# Mutations in a minibinder against a CopC domain-containing protein

A phenylalanine stands out in a loop of the target, a bacterial CopC domain-containing protein, where it meets the second helix of an 85-residue minibinder. All structures and outcomes here come from computation, and none from experiment.

Target sequence: MKRVILSLLLIVAASSATLEGHAFLERAEPAVGSAVQQSPRQVGIWFSEEIEPALSTIQIFDASGKEVDKHDVHLDRSNHALLRISLQPLQVGTYKVVWRVGSIDTHVTKGSFTFRVVR

Starting binder: SAAALVDLSEKLLGIFQKAFREMKKAGGSAEEFKVLKAAVSSVLQAVQENAGDEPRFGKLNSQLRKLTKRVKKKAKKLEREEAAQ

Predicted starting complex, target first:
């Protein structure tokens, strides 16, 4: 790679150095953007870093904006990069998962995704 | 708009994938791959924060995450090799 390109990439990397230790969504269950035929009893989200549950929330909303989770976010017993939250029984419809998590290094990240319950 | 972010991010993903292939062919350093990882991660963060409702989000998120992992793996491999010299 030419020195000019390397220099520009180093400037970008320096600007992005604060992303080290940030938790990104790796996968979810229900899967991101998926349609499921049965009401799931929980949402699980796998992150790229270990999570501090005291710094973390997950909320699930139906299409009307009603919160349908049980407010019981917790780490998986065996995998501290996996957050779980229980759900009320869900009707057919689209659901939005809104997450805000802190890694064990105290970096906060956020995002959202949807899934659908279909018949 | 979130749709505009997805459009831009898909174009950037193509650019990043090409850069990854070319850097592997040219024998790029661990530091160069770390820079690519940072760029991909910045786009991934923006997409996860802003585009979760977009129909293309699931595929785009998966592709960005996969590329991030591949670049990270390559950078770590080279870092170990460079340290062993």
């Amino acid at each position: 790679m030419k020195r000019v390109i390397l220099s520009l990439l180093l400037i970008v990397a320096a600007s992005s150095a604060t992303l080290e230790g940030h938790a990104f969504l790796e996968r979810a269950e229900p899967a991101v953007g998926s349609a499921v035929q049965q009401s799931p009893r929980q949402v699980g989200i796998w992150f790229s870093e270990e999570i501090e549950p005291a710094l973390s929330t997950i909320q699930i909303f139906d299409a009307s904006g009603k919160e349908v989770d049980k407010h019981d976010v917790h780490l998986d017993r065996s995998n501290h990069a996996l957050l779980r939250i229980s759900l009320q029984p869900l009707q057919v419809g689209t659901y939005k998962v809104v997450w805000r998590v802190g890694s064990i290094d105290t970096h906060v990240t956020k995002g959202s995704f949807t899934f659908r319950v279909v018949r | 708009s979130a749709a505009a972010l997805v459009d831009l991010s898909e174009k950037l993903l193509g650019i990043f994938q090409k850069a990854f292939r070319e850097m592997k062919k040219a024998g790029g350093s661990a530091e160069e791959f770390k820079v690519l990882k940072a760029a991909v991660s910045s786009v991934l963060q923006a997409v996860q924060e802003n585009a979760g409702d977009e129909p293309r989000f699931g595929k785009l998120n998966s592709q960005l995450r996969k590329l991030t992992k591949r670049v990270k793996k390559k950078a770590k491999k080279l870092e170990r090799e460079e340290a062993a010299q």

Each round makes one mutation in the parent sequence, meaning the best binder so far, and is judged against it. The parent sequence changes only when a mutation is said to be carried forward.

1. What happens on mutating lysine 69 to methionine? In the binder's third helix, Lys69 forms a salt bridge with target Glu26. The mutation is computed to be unfavorable. Met69 finds no steady partner on the target, so it probably gives up a charge pair for nothing in return.

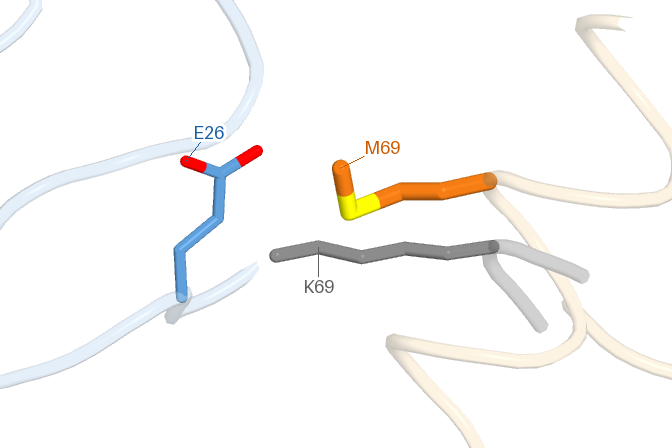
Lysine 69 to methionine, with the old side chain in gray, the new one in orange and target Glu26 in blue. Dashes in these pictures mark polar contacts in a single prediction; the text counts only contacts that most of the models share.

2. How does glutamine 48 to phenylalanine fare? From the second helix, Gln48 rests against target Phe24, Leu25 and Trp99 and hydrogen bonds to the Leu25 backbone. This mutation is predicted to be severely damaging. The binder can no longer be placed with confidence. Although the neighbors are hydrophobic, a phenyl ring cannot supply the hydrogen bond and may be too bulky.

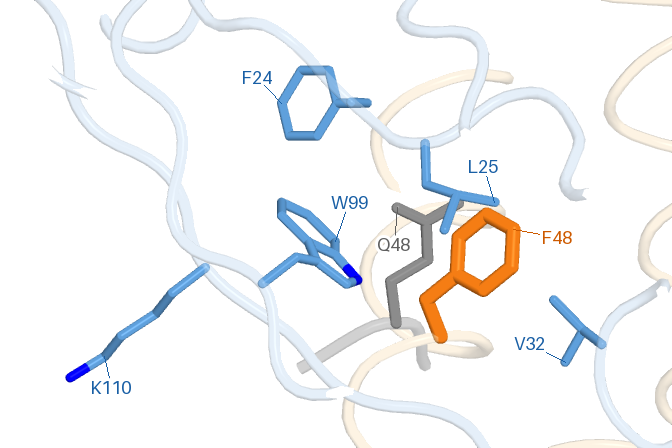
Glutamine 48 to phenylalanine, among target Phe24, Leu25, Val32, Trp99 and Lys110.

3. What is the effect of glycine 52 to glutamine? Gly52 lies in a binder loop and just grazes target Ser112, Phe113 and Thr114. The variant is expected to be a much weaker binder. No reliable bound arrangement emerges, perhaps because there is no room for a side chain beside this target strand, or because the loop needs glycine's flexibility.

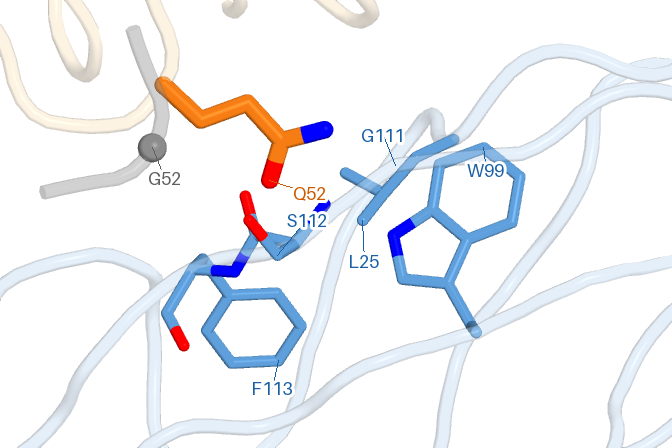
Glycine 52 to glutamine, near target Trp99, Gly111, Ser112 and Phe113.

4. What follows from mutating aspartate 53 to glutamate? Asp53, in the same loop, makes a salt bridge with target Lys96. The mutation is predicted to be beneficial and is carried forward. Glu53 keeps the bridge and also packs against target Lys96 and Thr114, plausibly because its extra methylene lends it reach.

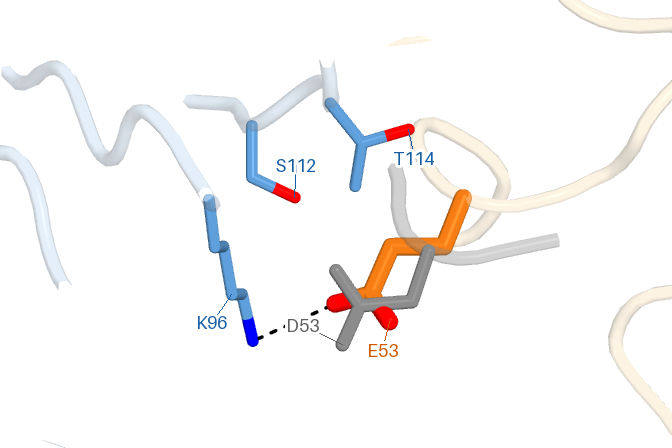
Aspartate 53 to glutamate, beside target Lys96, Ser112 and Thr114.

5. How does the binder respond to glutamine 48 to aspartate? Gln48 still sits among target Phe24, Leu25 and Trp99, bonded to the Leu25 backbone. The result is computed to be highly unfavorable. The modelled complex becomes uncertain. Aspartate is probably too short to make the same bond, and it would bring a charge into hydrophobic surroundings.

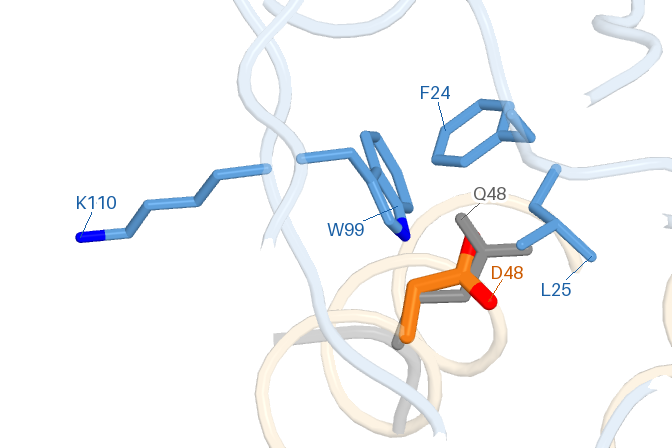
Glutamine 48 to aspartate, overlaid on the earlier design's pose with target Phe24, Leu25, Trp99 and Lys110.

6. What does glutamate 49 to tryptophan do? The binder's Glu49, in the second helix, lies against target Lys110. Tryptophan is predicted to be strongly deleterious. There is no dependable pose to inspect, but the large ring may crowd the target strand, and any attraction to the lysine's positive charge from the acid is gone.

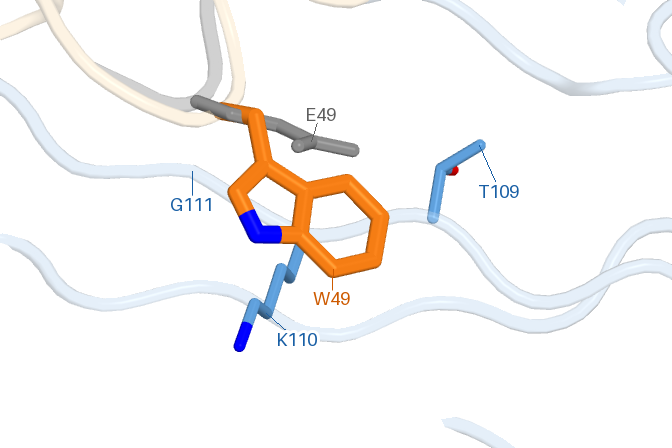
Binder glutamate 49 to tryptophan, next to target Thr109, Lys110 and Gly111.

7. What comes of lysine 37 to phenylalanine? Lys37, in the second helix, forms a salt bridge with target Glu20. The mutation is predicted to be neutral. Phe37 packs against target Thr18 and Leu19, and the binder shifts: its Lys34 meets target Leu19, its Glu53 hydrogen bonds to target Ser112, and its Arg65 reaches target Phe24. These gains seem only to offset the lost bridge.

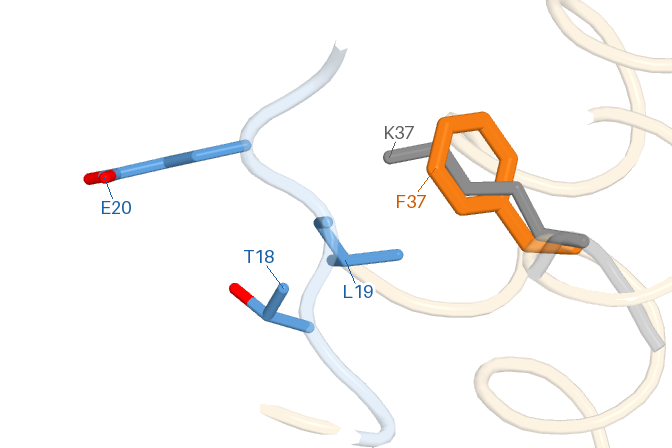
Lysine 37 to phenylalanine, with target Thr18, Leu19 and Glu20.

8. How does glycine 58 to leucine turn out? Gly58, in the third helix, makes only glancing contact with target Val32. A far weaker binder is expected. The prediction settles on no trustworthy placement, which suggests that the helix passes too close to Val32 to fit a leucine.

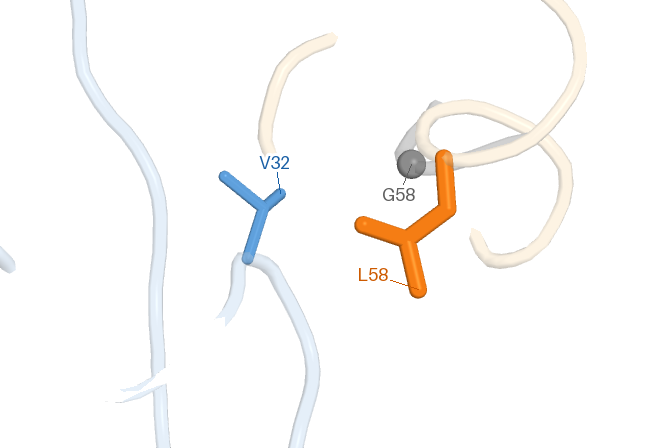
Glycine 58 to leucine, beside target Val32.

9. What is the effect of lysine 37 to tyrosine? The parent sequence still pairs Lys37 with target Glu20. Tyrosine is predicted to be advantageous and is carried forward. Tyr37 lies against target Thr18 and Leu19. Binder Lys34 and Lys72 also gain contact with Leu19, the latter hydrogen bonding to its backbone, while binder Gln45 loses contact with target Phe24. A fuller grip on this target loop may explain the gain, though the contacts do not show why tyrosine outdoes phenylalanine, which touches the same residues.

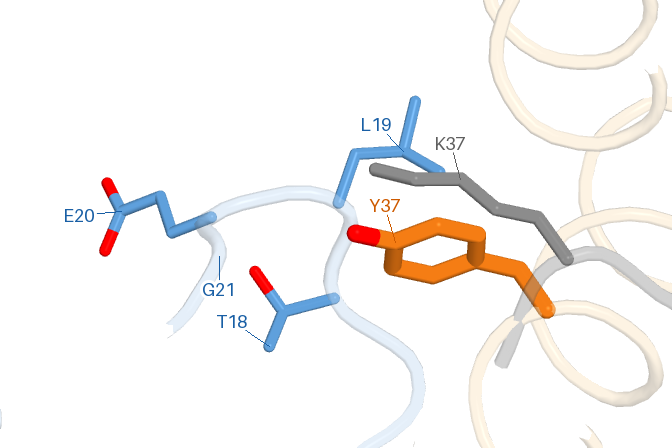
Lysine 37 to tyrosine, with target Thr18, Leu19, Glu20 and Gly21.

10. What happens with glutamine 48 to arginine? Gln48 hydrogen bonds to the backbone of target Leu25 while nestling against that residue, Phe24 and Trp99. Arginine is predicted to be very damaging. The binder's position is left in doubt. Arginine can donate hydrogen bonds, but it is probably too long for this spot, and its charge would be costly to bury.

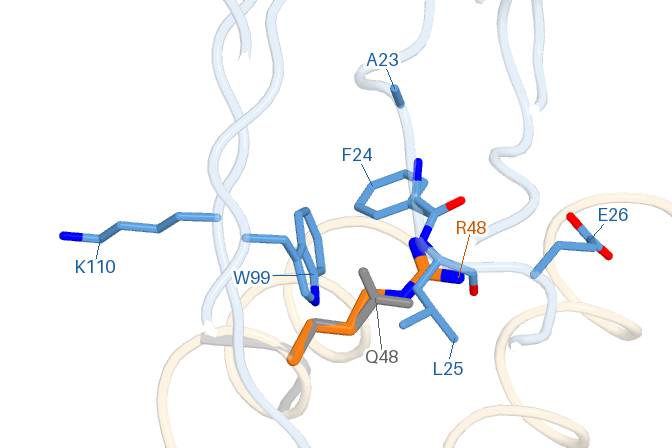
Glutamine 48 to arginine, overlaid on the earlier design's pose near target Phe24, Leu25, Glu26 and Trp99.

11. How does glutamine 48 to phenylalanine fare now that the binder carries Tyr37 and Glu53? Gln48 retains its packing with target Phe24, Leu25 and Trp99 and its bond to the Leu25 backbone. The mutation is again computed to be highly unfavorable. As in round 2, no convincing complex forms in the model. Taken together, the substitutions here suggest a need for glutamine's length and neutral amide.

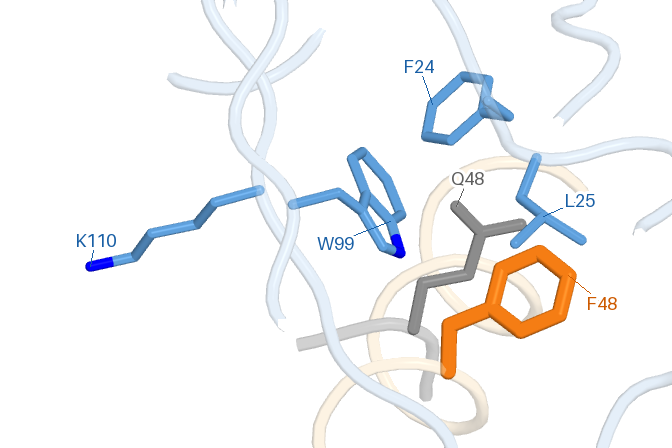
Glutamine 48 to phenylalanine, with target Phe24, Leu25, Trp99 and Lys110.

12. What does arginine 65 to phenylalanine do? Arg65, in the third helix, leans on target Phe24 and Glu26 and forms a salt bridge with the latter. This variant is expected to be a much stronger binder, and the mutation is carried forward. Phe65 packs against target Phe24, Leu25, Glu26 and Ser48, while binder Lys69 loses its own bridge to Glu26. Covering this partly hydrophobic patch with a ring appears to be worth more than the charge pairs.

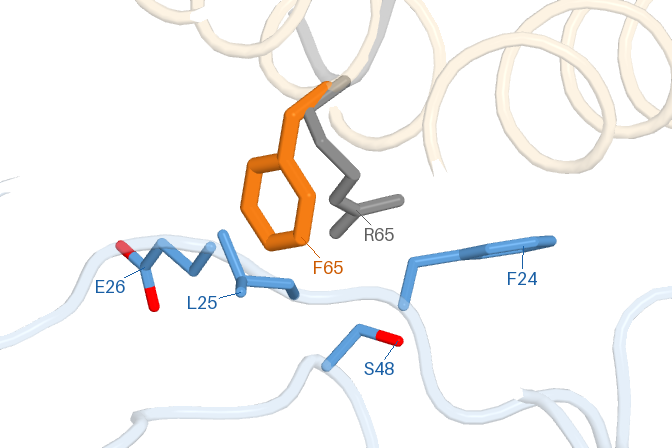
Arginine 65 to phenylalanine, among target Phe24, Leu25, Glu26 and Ser48.

13. What comes of lysine 69 to methionine in this parent sequence? Lys69 now has no lasting contact with the target. The mutation is computed to be favorable and is carried forward. Met69 rests against target Ser48. The likely reason for the contrast with round 1 is that no salt bridge remains to be lost, and binder Phe65, one helical turn away, may help seat the methionine.

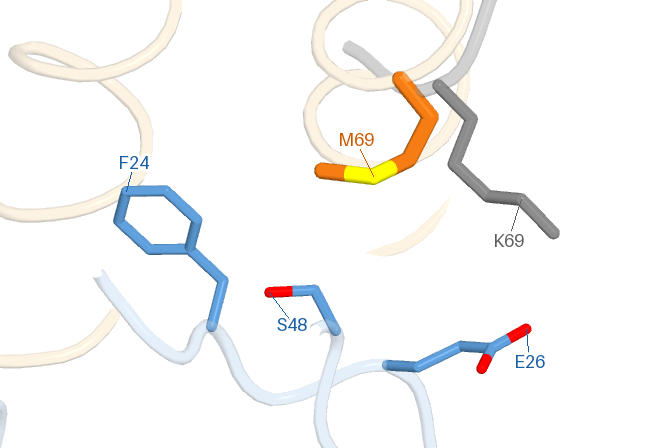
Lysine 69 to methionine, near target Phe24, Glu26 and Ser48.

14. How does the binder respond to phenylalanine 65 to asparagine? Phe65 covers target Phe24, Leu25, Glu26 and Ser48. Asparagine is predicted to be strongly deleterious. Asn65 hydrogen bonds to the Leu25 backbone and touches Glu26, but lets go of Phe24 and Ser48. Binder Lys34 gains target Ala17, yet binder Phe57 and Met69 part from target Phe113 and Ser48, respectively, and a backbone hydrogen bond between binder Gln48 and target Ser112 disappears. The ring seems to steady the wider interface.

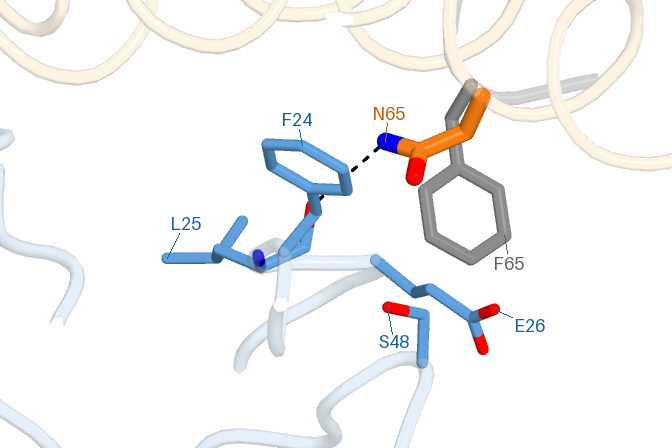
Phenylalanine 65 to asparagine, with target Phe24, Leu25, Glu26 and Ser48.

15. What follows from valine 35 to methionine? Val35, in the second helix, touches Leu9 and Ala13 on a target helix. Methionine is predicted to be tolerated, with no real gain. Met35 contacts only Ala13, which suggests that the exact hydrophobic fit matters little here.

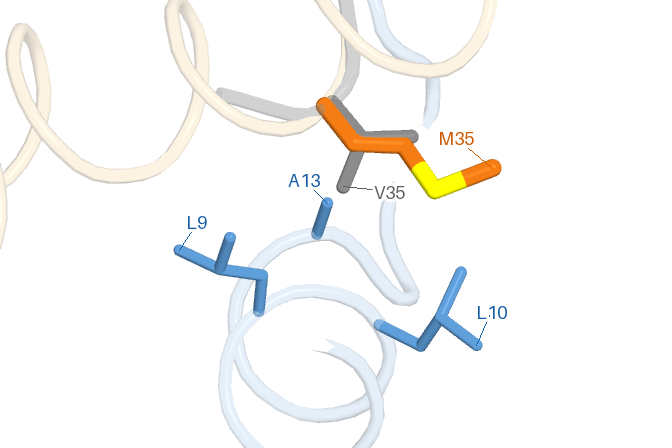
Valine 35 to methionine, beside target Leu9, Leu10 and Ala13.

16. How does asparagine 61 to methionine turn out? From the third helix, Asn61 hydrogen bonds to the backbone of target Leu25. The mutation is computed to be very unfavorable. Met61 packs against Leu25 without that bond. Binder Gln48 loses its packing on Leu25, and binder Glu53 loses both packing and salt bridge with target Lys96. The small amide probably helps hold the binder in register.

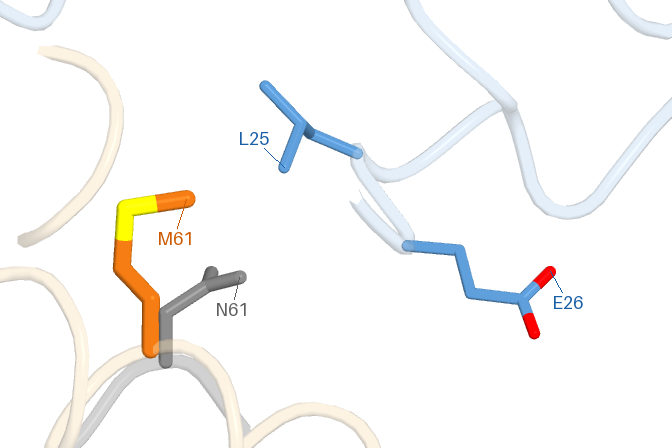
Asparagine 61 to methionine, next to target Leu25 and Glu26.

17. What happens on mutating glutamate 53 to aspartate? In the binder loop, Glu53 lies along target Lys96 and Thr114 and pairs with the lysine's charge. The reversal is predicted to be neutral, so Glu53 stays. Asp53 keeps only the salt bridge, which may be enough in this background. The contacts do not explain why the extra length helps in round 4 but not here.

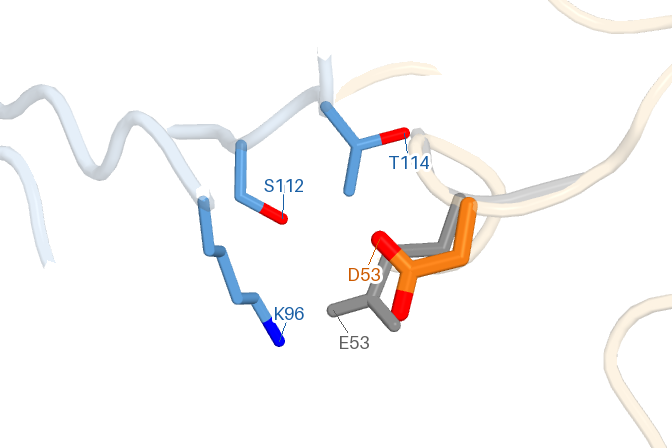
Glutamate 53 to aspartate, with target Lys96, Ser112 and Thr114.

18. What is the effect of serine 41 to leucine? Ser41, in the second helix, sits against target Phe24. The variant is expected to be a weaker binder. Leu41 still touches Phe24, but binder Val35 separates from target Leu9 and Ala13, as though the larger side chain props the helix away.

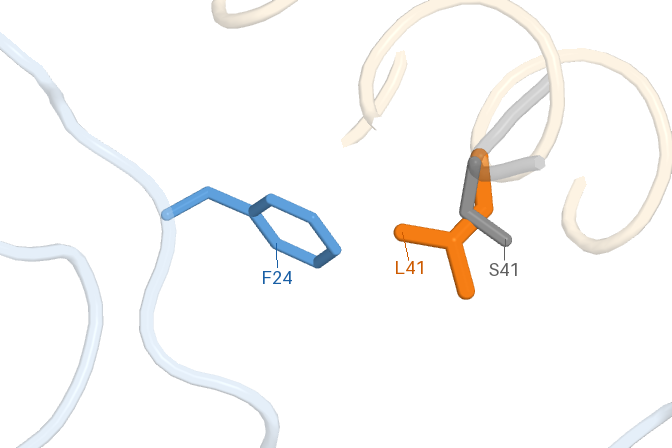
Serine 41 to leucine, beside target Phe24.

The best design overall comes from round 13. It combines lysine 37 to tyrosine, aspartate 53 to glutamate, arginine 65 to phenylalanine and lysine 69 to methionine. It is expected to be a far stronger binder than the start, and its interface is modelled with confidence.

Final binder: SAAALVDLSEKLLGIFQKAFREMKKAGGSAEEFKVLYAAVSSVLQAVQENAGEEPRFGKLNSQLFKLTMRVKKKAKKLEREEAAQ

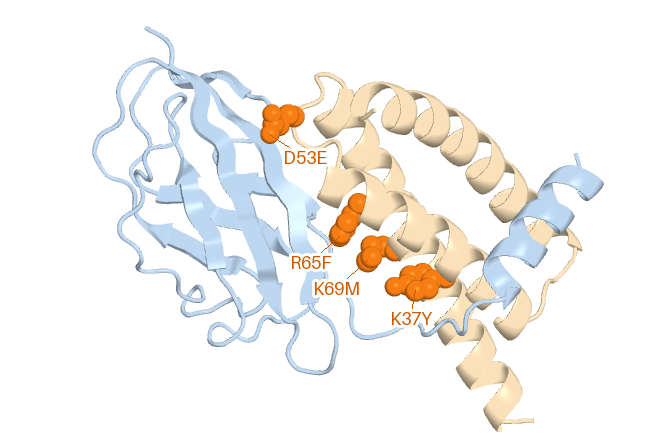
The whole final complex, with the target in pale blue, the binder in pale orange and the side chains that differ from the start as orange spheres.

The predictions favor a binder centered on target Phe24 and Leu25, with neutral amides at binder positions 48 and 61 bonding to the Leu25 backbone and phenylalanine at 65 covering the adjacent surface. Around this core they favor tyrosine at 37 against target Leu19, glutamate at 49 beside target Lys110, and an acid at 53 facing target Lys96, where glutamate matches or beats aspartate. Methionine suits binder position 69 once the lysine there no longer pairs with target Glu26, and position 35 accepts valine or methionine. Binder Leu44 and Phe57 add hydrophobic contacts, though neither is varied.

The predictions disfavor replacing binder Gln48 with a phenyl ring or a charge, trading the amide at 61 for methionine, and shrinking the ring at 65 to a small polar group. They also disfavor added bulk where the binder appears to fit closely, at its Ser41, Glu49, Gly52 and Gly58.